Interviewer: The target is a DUF126 domain-containing protein from Pseudomonadota, possibly one domain of it: MQSPTLSLTGGRGMGAPVRGPALVSGQGFGFRYDLDSTTGVISNRDHDLYGEELAGRVLVFTKPKGGMAASWALASLRDRGIAPLAIVFREASPIFAQGALFSGLPIMHMLEGDPCALIRTGDDVALYPTEGRIDIFR

The starting nanobody, numbered sequentially, is: QVQLVESGGGLVQSGDSLRLSCTASGRTVSFYLMGWYRQAPGKRRELVADIMRDGNPYYADSVKGRFTISRDNTKDTVYLQMNSLKPEDTAVYYCNAESEDLEENYWGKGTQVTVSS

Designer: Every structure and effect here is a prediction, with no binding measurements behind it.

Interviewer: The first round is Y58M, in the binder's CDR2, where tyrosine only grazes target R32. I claim the variant binds better than the starting design. Agree or disagree?

Designer: Agree, it is predicted to bind better and becomes the working design. Methionine rests against target R32 and W72, probably because its flexible chain fits where a rigid ring cannot.

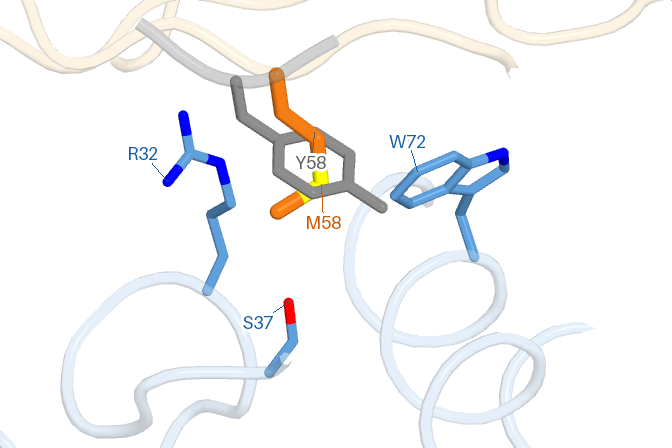
Y58M near target R32, S37 and W72, with the old side chain gray, the new one orange and target residues blue. In every panel, a dashed line is a polar contact in that particular model; a bond that most other predictions lack is treated as absent in the text.

Interviewer: Binder L33, in CDR1, lightly touches target R32, Y33 and A69. Does L33I weaken binding?

Designer: Yes, greatly, in the prediction, so leucine stays. No reliable pose emerges, leaving no contacts to read. Branching nearer the backbone may fit poorly here.

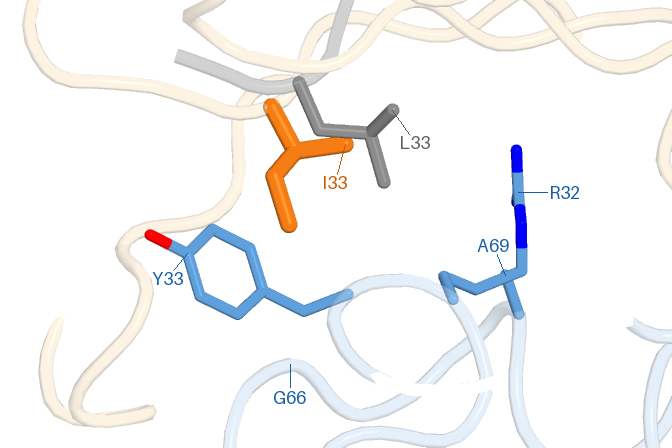
L33I with target R32, Y33, G66 and A69.

Interviewer: Binder M52, in CDR2, lies against target R32 and Y33. A basic question: what does M52L do to affinity?

Designer: It raises predicted affinity, and we keep it. Leucine has the same partners and, being less flexible, may settle against them more cheaply. The gain comes despite binder K64 now sitting near another positive charge, target R80.

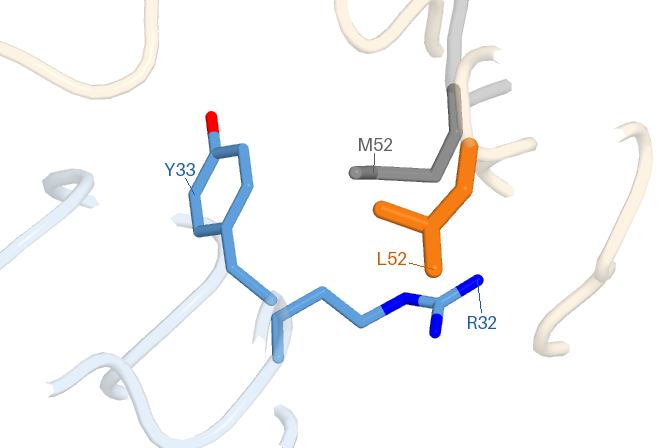
M52L with target R32 and Y33.

Interviewer: Next come P57G, E100Q and L102R together. In CDR2, P57 grazes target R32. In CDR3, E100 leans on target Y33 and shares a backbone hydrogen bond with target G66, which L102 also touches. Is binding enhanced?

Designer: No, predicted binding is greatly diminished, and all three are dropped. G57 and Q100 keep the old contacts, while R102 reaches target K65, G66, G67 and I95 and hydrogen-bonds to the G66 backbone. Removing an acid and adding a base near target K65 may be unfavorable, or glycine may loosen CDR2, but no single mutation can be blamed.

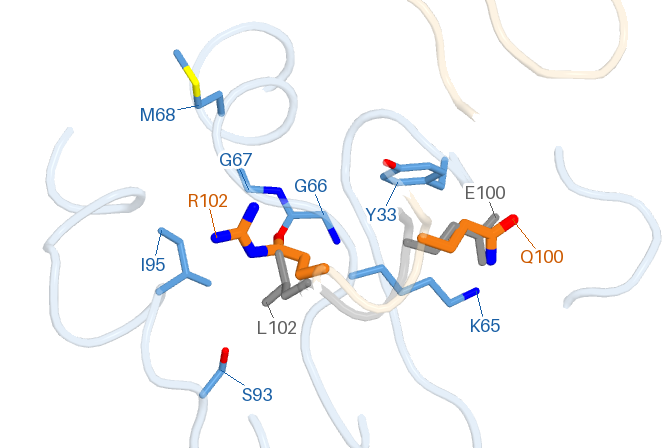
L102R and E100Q with target Y33, K65, G66, G67, M68, S93 and I95.

Interviewer: Take L102F alone, again replacing the leucine against target G66. Does it retain, exceed or fall short of the working design's binding?

Designer: It retains it, by prediction, and isn't adopted. The ring touches target G66, G67 and Q98, but that wider contact brings no evident gain.

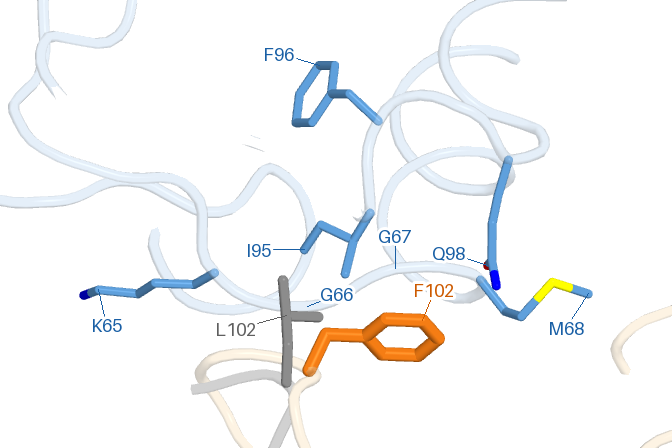
L102F with target K65, G66, G67, M68, I95, F96 and Q98.

Interviewer: Binder D101, in CDR3, has no stable target contact. I claim D101E binds better than the working design. Agree?

Designer: Disagree; the prediction is about equal, so aspartate stays. The longer glutamate forms a salt bridge with target K63, perhaps too exposed to water to be worth much.

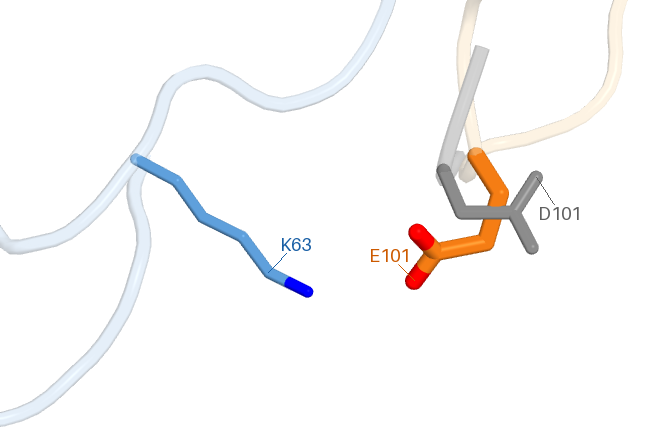
D101E with target K63.

Interviewer: In the working design, binder L33 sits against target Y33 and A69. Does L33S weaken binding?

Designer: Yes, predicted binding falls sharply, and serine is rejected. It touches and hydrogen-bonds to target Y33 but loses A69. A small polar group apparently cannot replace leucine's nonpolar fit.

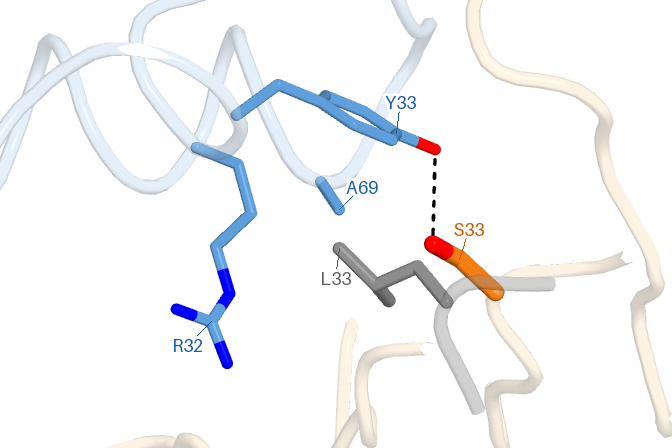
L33S with target R32, Y33 and A69.

Interviewer: Now L33I, L52S and S99N together. Binder L33 contacts target Y33 and A69, binder L52 contacts target R32 and Y33, and S99 in CDR3 brushes target Y33 and G66. What happens to affinity?

Designer: Predicted affinity is much reduced, and none is kept. There is no trustworthy pose. L33I was damaging alone and could be enough to explain this, so we learn little about the other two.

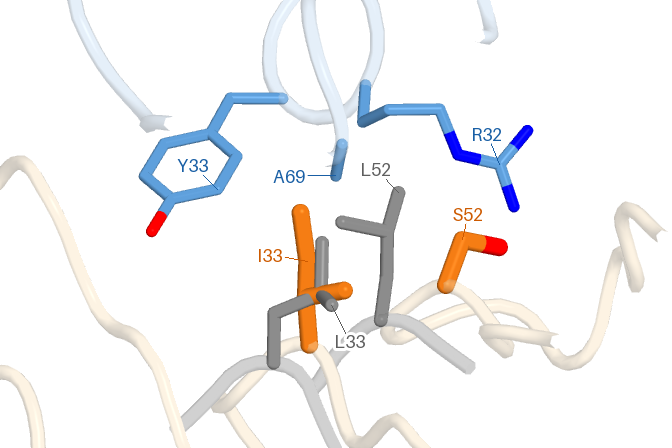
L33I and L52S with target R32, Y33 and A69.

Interviewer: The next round combines S99N, L102F and N105E, all in CDR3. S99 brushes target Y33 and G66, L102 rests on target G66, and N105 has no lasting contact. Is binding enhanced?

Designer: Yes, it is predicted to be enhanced, and all three enter the working design. N99 keeps the same light contacts, F102 has no stable partner, and E105 just reaches target M68. Those contacts don't explain the gain. L102F was neutral alone, but we cannot divide the credit.

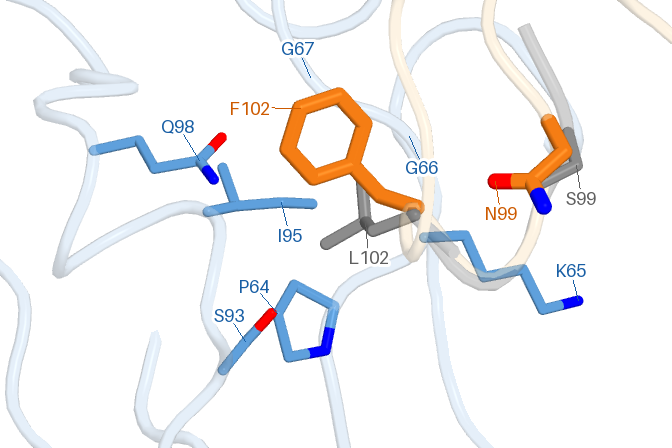
L102F and S99N with target P64, K65, G66, G67, S93, I95 and Q98.

Interviewer: Consider R53K, M58F and N99D. R53, in CDR2, has no stable contact, M58 lies against target R32 and A73, and N99 grazes target Y33 and G66. Does this variant retain, exceed or fall short of the working design's binding?

Designer: It falls short in the prediction and is set aside. K53 and D99 contact the target no differently, while F58 trades target A73 for S76. Binder D101 gains a salt bridge with target K63, but binder E98 loses its hydrogen bond to the target's A69 backbone. A ring at 58 may fit less well, as tyrosine seemed to, though that isn't isolated.

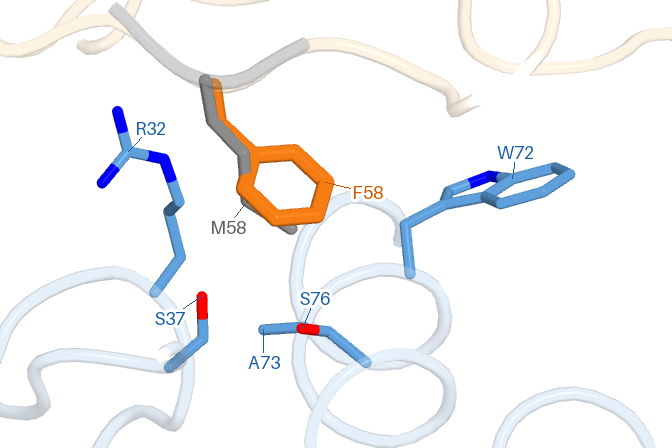
M58F with target R32, S37, W72, A73 and S76.

Interviewer: Binder E100 lies against target Y33 and K65, with its backbone bonded to target G66. I claim E100F binds better. Agree?

Designer: Disagree; it is predicted to bind far worse, so glutamate stays. Phenylalanine keeps both neighbors but loses the backbone bond. Binder L33 also loses target A69, binder E46 loses target W72, and binder E98 loses its bond to the target's M68 backbone. The bulky, uncharged ring probably shifts the whole interface.

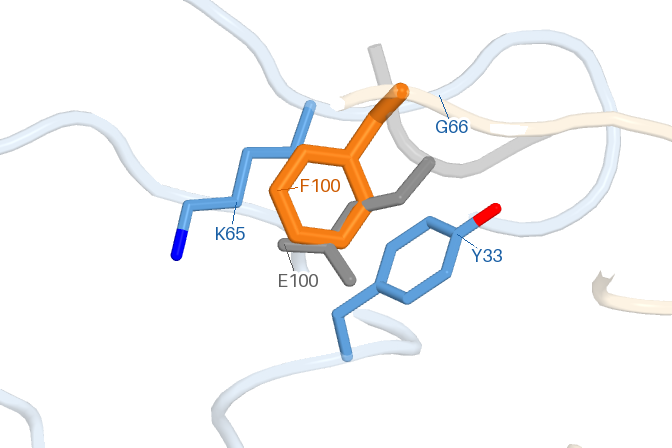
E100F with target Y33, K65 and G66.

Interviewer: Binder L52 nestles against target R32 and Y33. Does L52K weaken binding?

Designer: Yes, severely, by prediction, and leucine remains. Lysine loses target Y33 and puts a positive charge beside target R32, which likely repels it. Binder L33 and M58 lose target A69 and A73 respectively. Binder E105 now presses on target M68 and hydrogen-bonds to its backbone, evidently without compensating.

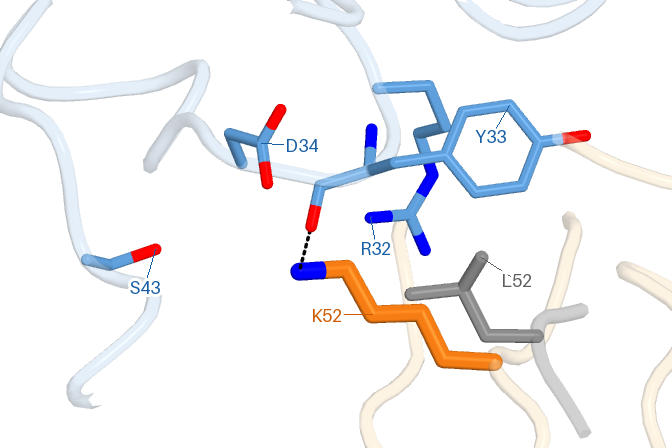
L52K with target R32, Y33, D34 and S43.

Interviewer: Binder L33 now contacts target R32, Y33 and A69. What does L33S do to affinity in this background?

Designer: It again cuts predicted affinity steeply and is discarded. Serine keeps only target Y33, with a hydrogen bond. The bond to the target's A69 backbone passes from binder E98 to binder Y37. Leucine's shape seems to matter more than these polar gains.

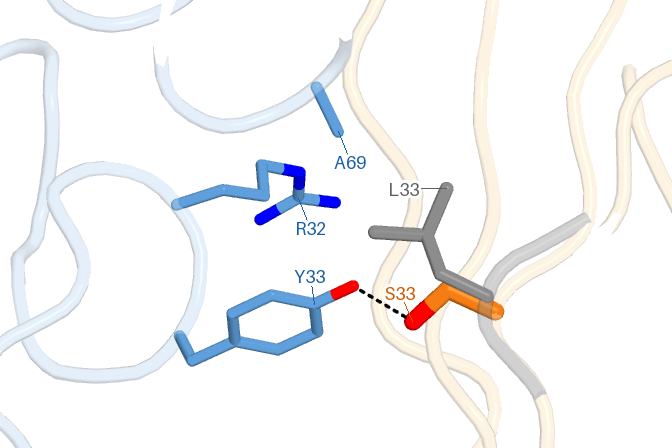
L33S with target R32, Y33 and A69.

Interviewer: Binder R53 has no stable target contact. Is binding enhanced by R53K alone?

Designer: No, predicted binding is essentially unaltered, and arginine stays. Lysine finds no partner either. This suggests the earlier triple's loss came from M58F, N99D or the combination.

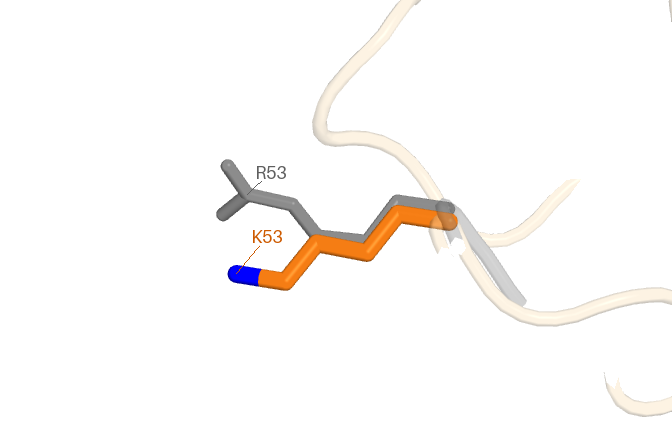
R53K, with no target residue close enough to draw.

Interviewer: Binder T28, in CDR1, makes no lasting target contact. Does T28S retain, exceed or fall short of the working design's binding?

Designer: It is predicted to retain it, and we keep threonine. Serine also stays clear of the target, so the missing methyl probably matters little.

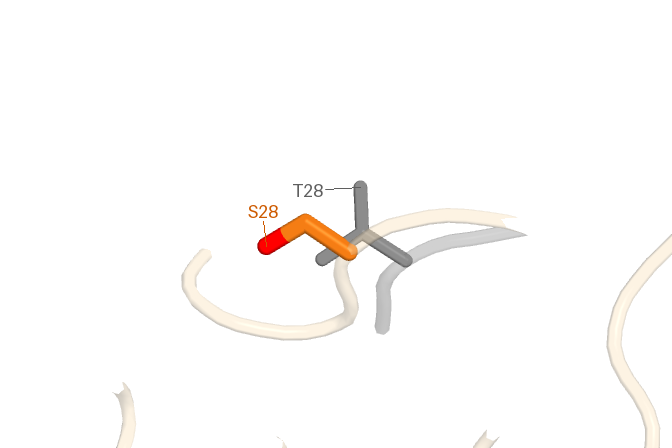
T28S, with no target residue close enough to draw.

Interviewer: Binder F102 has no stable partner. I claim F102Y binds better. Agree?

Designer: Disagree; predicted binding is about equal, so phenylalanine stays. Tyrosine makes no stable contact either, and its hydroxyl presumably faces water.

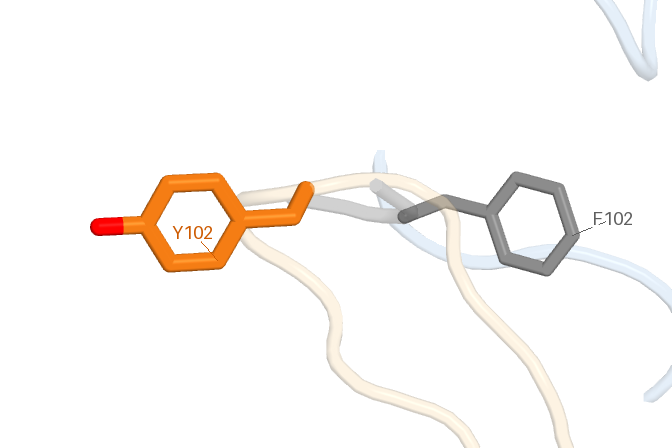
F102Y, with the old binder laid onto the new pose and no target residue close enough to draw.

Interviewer: Which design is best overall?

Designer: The one carrying Y58M, M52L, S99N, L102F and N105E. It is predicted to bind far better than the start, with moderate confidence in the interface: QVQLVESGGGLVQSGDSLRLSCTASGRTVSFYLMGWYRQAPGKRRELVADILRDGNPMYADSVKGRFTISRDNTKDTVYLQMNSLKPEDTAVYYCNAENEDFEEEYWGKGTQVTVSS

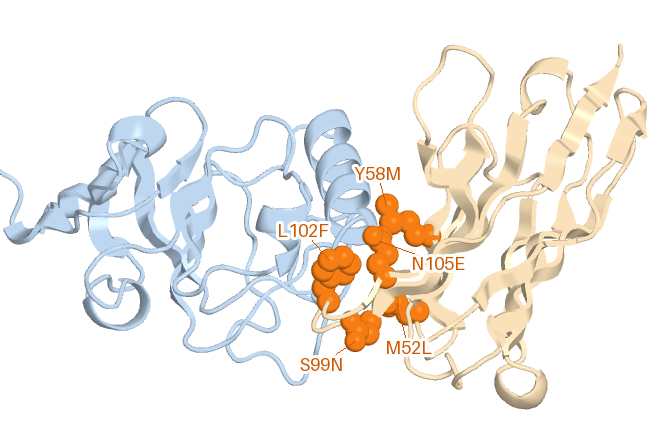
The final complex, with the target pale blue, the binder pale orange and side chains that differ from the start as orange spheres.

Interviewer: What does this target want from a binder?

Designer: The predictions favor a close nonpolar fit around the target's R32 and Y33 loop: leucines at binder 33 and 52, and flexible methionine at 58, reaching the helical target residue A73. Binder D50 supplies a salt bridge to target R32, and N56 a backbone hydrogen bond.

Along target K65 to A69, they favor binder E100, with its backbone bond to G66, and binder E98, which hydrogen-bonds to target Y33 and the backbone of G67, M68 and A69. The binder's framework residues Y37, E46, L47 and W107 cover the helical target residues M68 and W72. Of these contacts, only binder positions 33, 52, 58 and 100 were varied.

The predictions argue against isoleucine or serine at binder 33, positive charge at 52, phenylalanine at 100 and, less firmly, rings at 58. Conservative swaps at binder 28, 53, 101 and 102 change little, and an extra contact or salt bridge does not by itself improve predicted binding.